The site on this target, an ACT domain-containing protein from a Rhodospirillaceae bacterium, posed a mixed chemical problem. Its strands and loops placed nonpolar side chains among charged ones and exposed backbone, so an antibody Fv had to cover the former while finding partners for the polar groups it buried. All structures and binding outcomes here were computational predictions, not measurements.

Target sequence: MSADFHRPQPSSGHNKPTTYDFVVYAEATPDVMPRVLDQFAKRSLVSTRWYSASVDGFAPQLQIDVRVSGVDEHQACHIARCLERLVHVQEVATARG

Starting Fv: VH: QVQLQQSGADLVRPGASVKLSCTASGFTITYKNIHWVKQRPEQGLEWIGRINTRNGETKYAPKFQDKATLTADTSSNTAYLQLSSLTSEDTAVYYCGRGFGASSWGQGTTLTVSS VL: DIVMTQSQKLMSTSVGDRVSITCKASQIVSDQVAWYQQKPGQSPKPLIYLANRQLTGVPDRFTGSGSGTDFTLTINNVQSDDLADYFCLQFYRPPLTFGAGTKLELK

Binder residues are marked heavy or light and numbered sequentially along each chain, not by an antibody scheme; unmarked residues belong to the target. Each step was compared with the incumbent, the best design up to that point.

## Step 1: heavy 102, light 54 and 93

Heavy A102R was combined with light Q54F/R93N. Heavy A102 had touched A93 and hydrogen-bonded through its backbone to E91, light Q54 had hydrogen-bonded to R96, and light R93 had no stable contact. The predicted verdict was a severely impaired binder. No reliable pose emerged, so the cause could not be located, although added bulk at two contact positions was plausible.

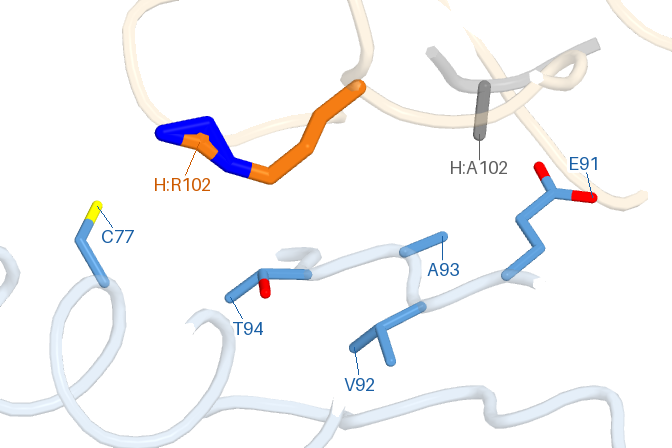
Heavy A102R laid onto the earlier pose near E91, A93 and T94, with the old side chain gray, the new one orange and target residues blue. Here and below, any dashes link polar atoms that lie close in one sampled model; the text counts only contacts that most of the models share.

## Step 2: light 32, 49 and 91

In light Q32F/Y49F/F91M, the main contact residue replaced was Y49 of the light framework, which had lain against V23, Y25 and A93 and hydrogen-bonded to Y25. Light Q32 and F91 had only grazed the target. The change was predicted to be neutral. Light F49 exchanged Y25 for A95 and light F32 reached V55, while the bonds from light V58 and D60 to R96 disappeared. Gains and losses may have cancelled.

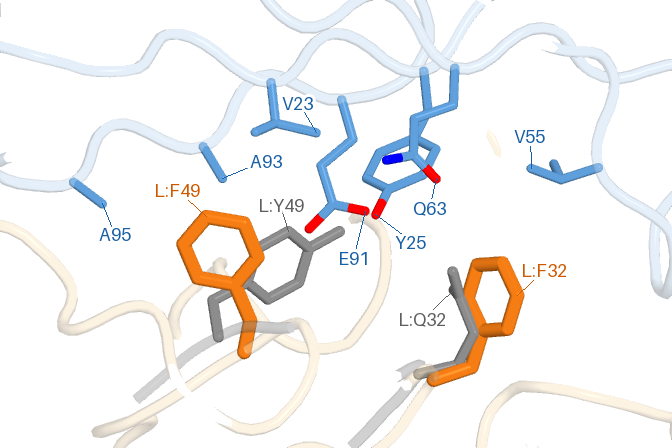
Light Y49F and Q32F with V23, Y25, V55 and A93.

## Step 3: heavy 31, light 52 and 94

Heavy Y31S accompanied light N52S/P94L. Heavy Y31 had brushed V89 and Q90, light N52 had no lasting partner, and light P94 had rested on F58. Introducing these mutations kept the predicted affinity about level. Light L94 retained the F58 contact, suggesting that another nonpolar side chain could serve there.

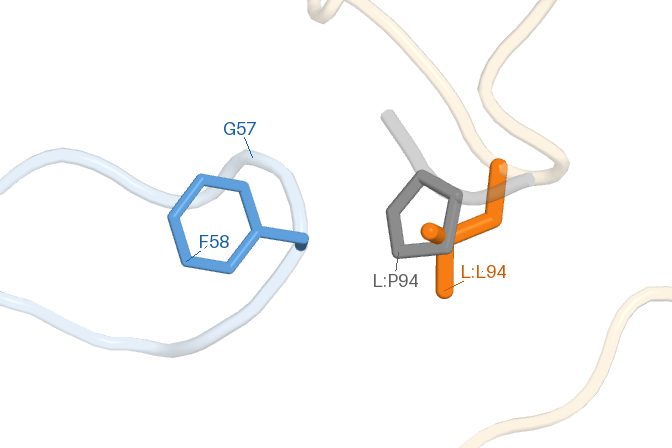
Light P94L beside G57 and F58.

## Step 4: light 91, 93 and 94

Light F91Y/R93K/P94D altered CDR-L3, where light F91 had skimmed Y25, light R93 had made no steady contact and light P94 had met F58. Predicted affinity turned out much lower. Light D94 and heavy W47 no longer contacted F58, and light Q54 lost its backbone bond to R96. A carboxylate is a poor partner for a phenyl ring, which made light P94D the likeliest cause, though it was not tested alone.

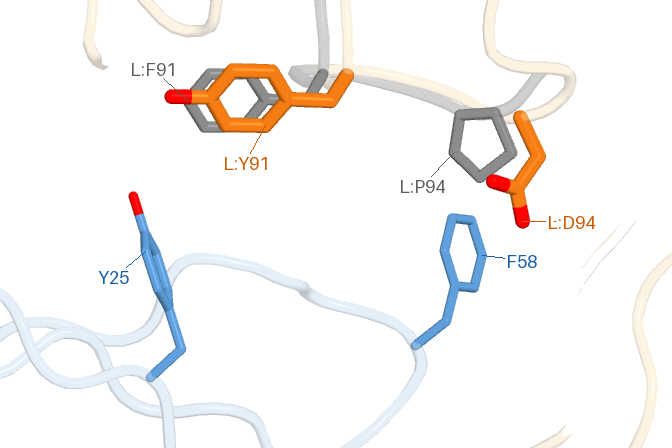
Light P94D and F91Y with Y25 and F58.

## Step 5: heavy 102

Heavy A102N replaced the CDR-H3 alanine that touched A93 and bonded through its backbone to E91. The predicted effect on binding was an improvement, and the variant became the incumbent. Heavy N102 lay against A93 and T94 and hydrogen-bonded to the T94 backbone. Its compact amide probably suited the exposed strand by supplying a bond that a methyl group could not.

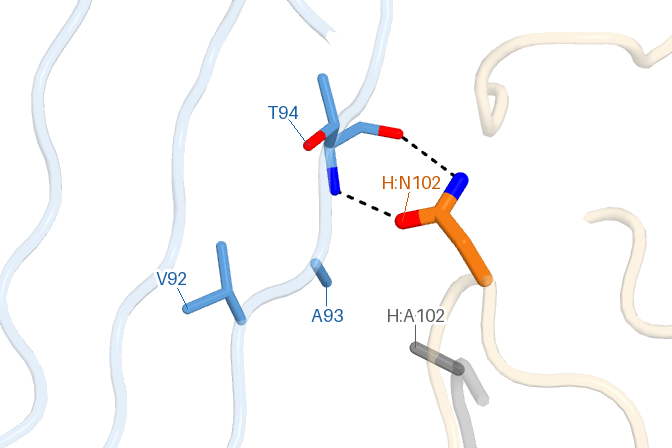
Heavy A102N beside V92, A93 and T94, with the old binder laid onto the new pose.

## Step 6: heavy 33, light 50 and 56

Heavy N33L was paired with light L50I/T56V. In the incumbent, heavy N33 had only grazed Q61 and Q90, and light L50 had covered V23. Light T56 had nestled among Y20, E73, T94 and A95, bonding backbone to backbone with T94. The model indicated a better binder, and all three mutations were carried forward. Heavy L33 settled against F58 and Q90, while both light replacements preserved their contacts. Greater nonpolar burial was a plausible reason, but no mutation could be credited individually.

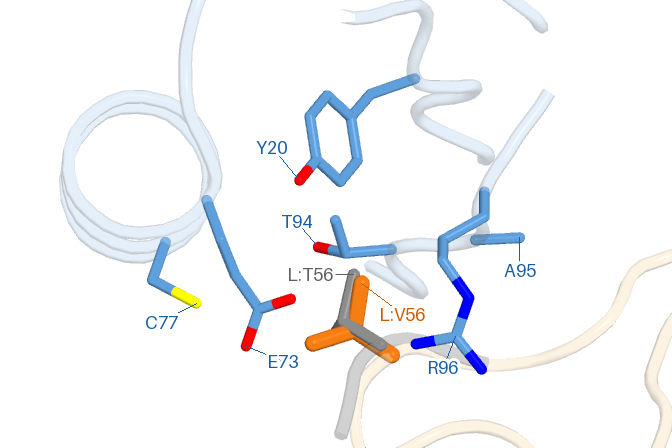
Light T56V among Y20, E73, T94 and A95.

## Step 7: light 55

Light L55W enlarged a CDR-L2 residue that had made only glancing contact with the strand from A93 to R96. The variant was predicted to be a much worse binder. Light W55 merely brushed T94, heavy N102 lost its hold on that residue, and light Y49 lost a hydrogen bond it had formed with E91. The indole probably crowded its neighbors away from the strand.

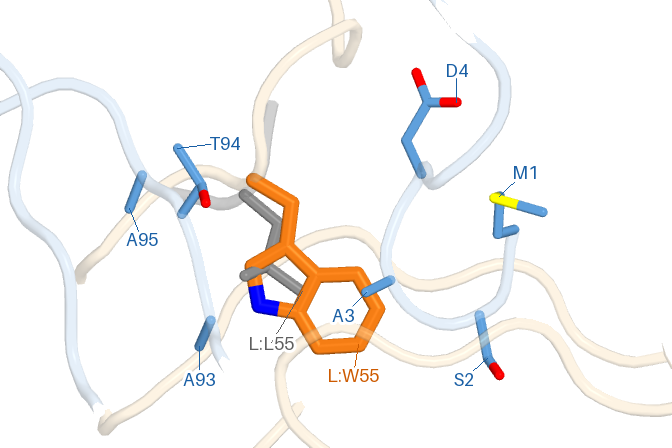
Light L55W near A93, T94, A95 and the target's N-terminal residues.

## Step 8: heavy 102

Heavy N102E put a charge in place of the amide that contacted A93 and bonded to the T94 backbone. This left the predicted affinity about the same, and asparagine was retained. Heavy E102 touched E91 and hydrogen-bonded to the V92 backbone, but sat close to the like charges of E84 and E91. A polar side chain again found the backbone, and the expected repulsion brought no evident net penalty.

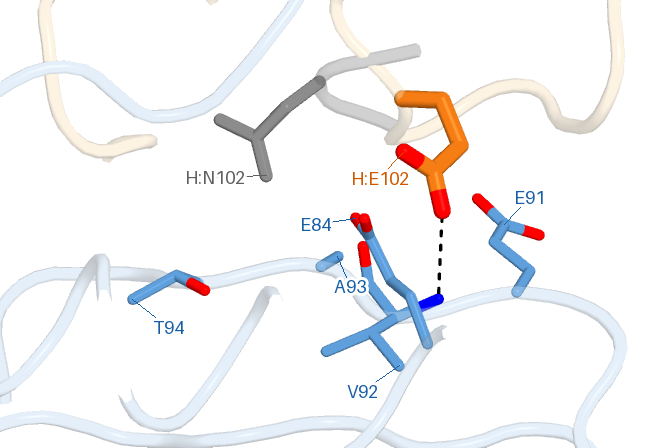
Heavy N102E with E84, E91, V92 and T94.

## Step 9: light 55

Light L55Y returned to the leucine lying loosely along A93 to R96. Modelled affinity turned out far lower. Light Y55 gained no firm contact, heavy N102 no longer rested on T94, and the light Y49 bond to E91 was lost. As with tryptophan, the result suggested too little room for an aromatic ring, despite the leucine's slight direct contact.

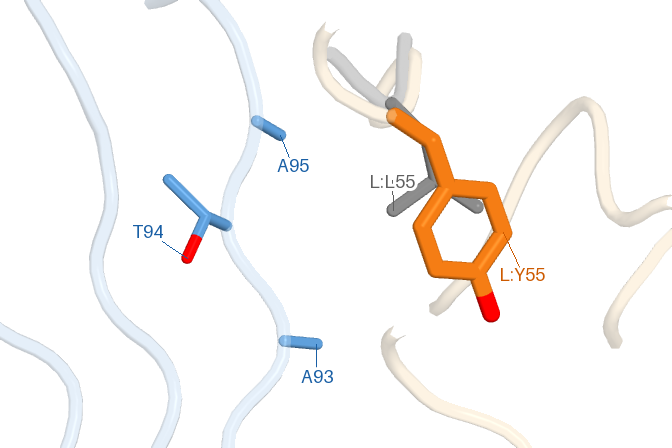
Light L55Y beside A93, T94 and A95.

## Step 10: light 50

Light I50S shortened the side chain covering V23. The predicted effect, judged against the incumbent, was neutral, and isoleucine stayed. Light S50 had no stable contact, implying that covering V23 from here contributed little. The light Y49 bond to E91 vanished too, so its loss alone was unlikely to explain the light 55 results.

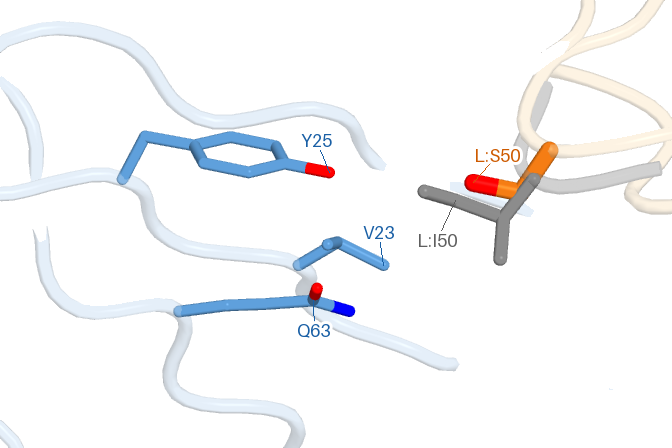
Light I50S near V23, Y25 and Q63.

## Step 11: heavy 54

Heavy R54K exchanged the CDR-H2 residue that lay against E27 and formed a salt bridge with it. The computed verdict was an equivalent binder, leaving arginine in place. Heavy K54 kept both interactions, so either cation appeared adequate; no uncharged residue was tried.

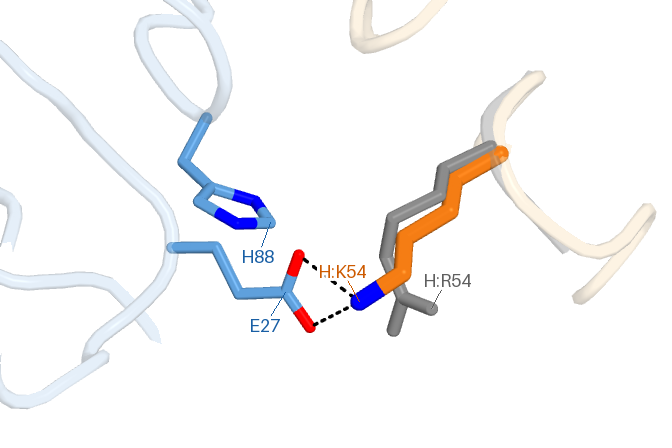
Heavy R54K with E27 and H88.

## Step 12: light 56

Light V56P altered the residue seated among Y20, E73, T94 and A95 and paired with the T94 backbone. It was predicted to make a far worse binder. Light P56 touched only C77 and T94, and the backbone pairing was gone, as were the light Q54 backbone bond to R96 and the heavy N102 bond to T94. Unlike threonine and valine, proline has no backbone NH, and its ring restricts the chain, which probably unseated the loop from the strand.

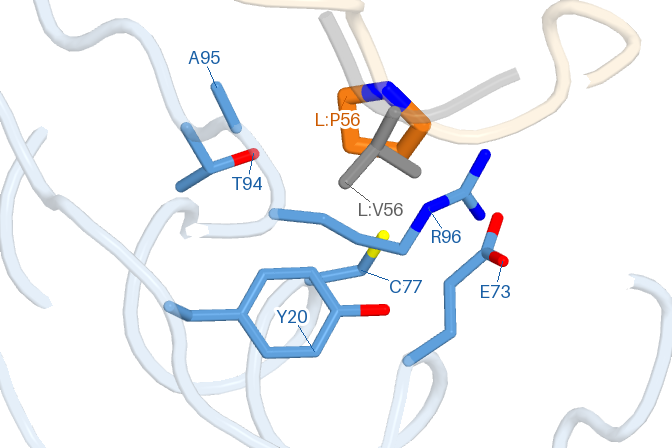
Light V56P with Y20, E73, C77, T94 and R96.

## Step 13: heavy 31

Heavy Y31H replaced a CDR-H1 ring that had come to rest on V87 and H88. The mutation left modelled affinity essentially where it was and was not adopted. Heavy H31 only skimmed the stretch from V87 to Q90. Together with the serine in step 3, this suggested a tolerant peripheral position.

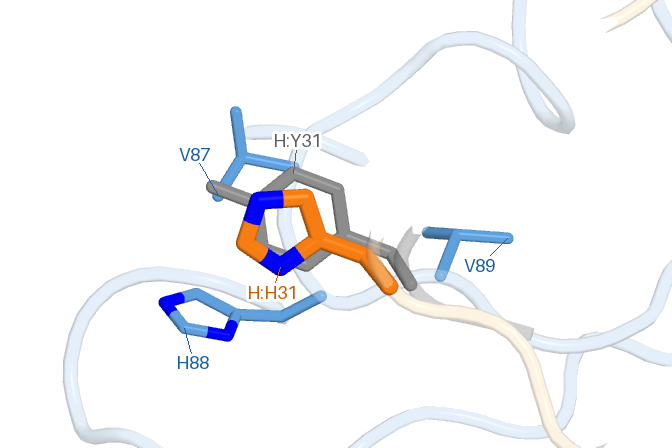
Heavy Y31H beside V87, H88 and V89.

## Step 14: light 49

Light Y49W changed the framework tyrosine, which now contacted Y25 and A93 and hydrogen-bonded to E91. Predicted affinity turned out higher, making this the incumbent. Light W49 hydrogen-bonded to Y25 and spanned Y25, F58 and A93, although heavy R50 lost its contact with F58's ring region. The larger indole probably helped by joining the strand and loop patches while retaining a donor. Heavy N52 gained a bond to E27, but that had also appeared in neutral and impaired variants.

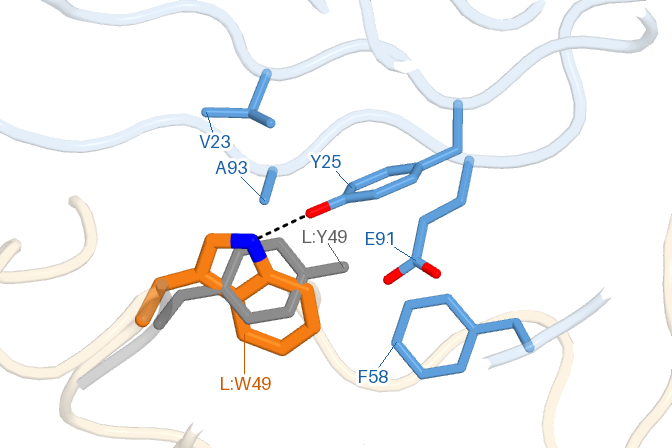
Light Y49W with Y25, F58, E91 and A93.

## Step 15: heavy 34

Heavy I34M changed a CDR-H1 residue with no stable target contact. Its predicted effect on binding was neutral, and the incumbent stood. Heavy M34 also stayed clear of the target, consistent with a conservative exchange outside the interface.

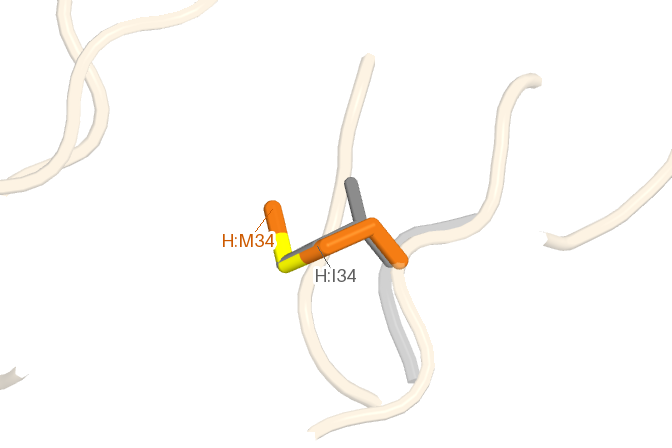
Heavy I34M, with no target residue close enough to be drawn.

## Final design

The best design came from step 14 and carried heavy N33L/A102N and light Y49W/L50I/T56V. It was predicted to bind far better than the start, with a confidently modelled interface.

Final sequence: VH: QVQLQQSGADLVRPGASVKLSCTASGFTITYKLIHWVKQRPEQGLEWIGRINTRNGETKYAPKFQDKATLTADTSSNTAYLQLSSLTSEDTAVYYCGRGFGNSSWGQGTTLTVSS VL: DIVMTQSQKLMSTSVGDRVSITCKASQIVSDQVAWYQQKPGQSPKPLIWIANRQLVGVPDRFTGSGSGTDFTLTINNVQSDDLADYFCLQFYRPPLTFGAGTKLELK

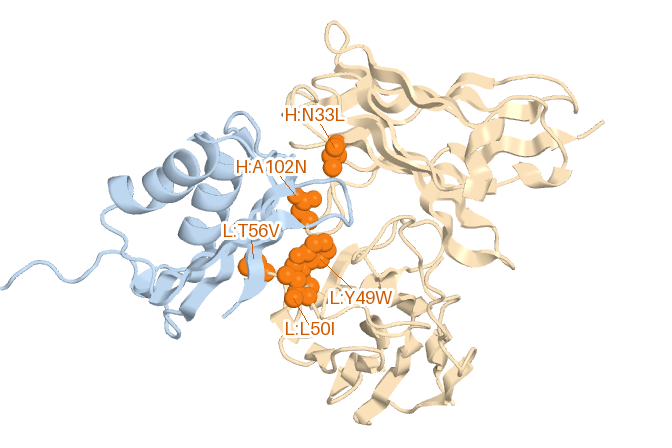
The final complex, with the target pale blue, the binder pale orange and side chains that differ from the start as orange spheres.

## What the target favored

The predictions favored a nonpolar cluster around F58, supplied by heavy L33 and F100 and light W49, F91 and L96, with tryptophan at light 49 also engaging Y25 and A93. They favored backbone bonds from heavy F100 and G101 to E91, light V56 to T94, and light Q54 to R96, with a compact, branched side chain at light 56. Asparagine or glutamate suited heavy 102, although its T94 contact did not persist in the final model.

Around this core, heavy R54 paired with E27, heavy R98 with E84, light R53 with D21 and D65, and light D60 with R96; these salt bridges were not directly tested by removing a charge. Heavy 31, heavy 34 and light 50 tolerated the changes tried. The predictions argued against aromatic bulk at light 55 and proline at light 56 and, less certainly because they came in combinations, against aspartate at light 94, arginine at heavy 102 and phenylalanine at light 54.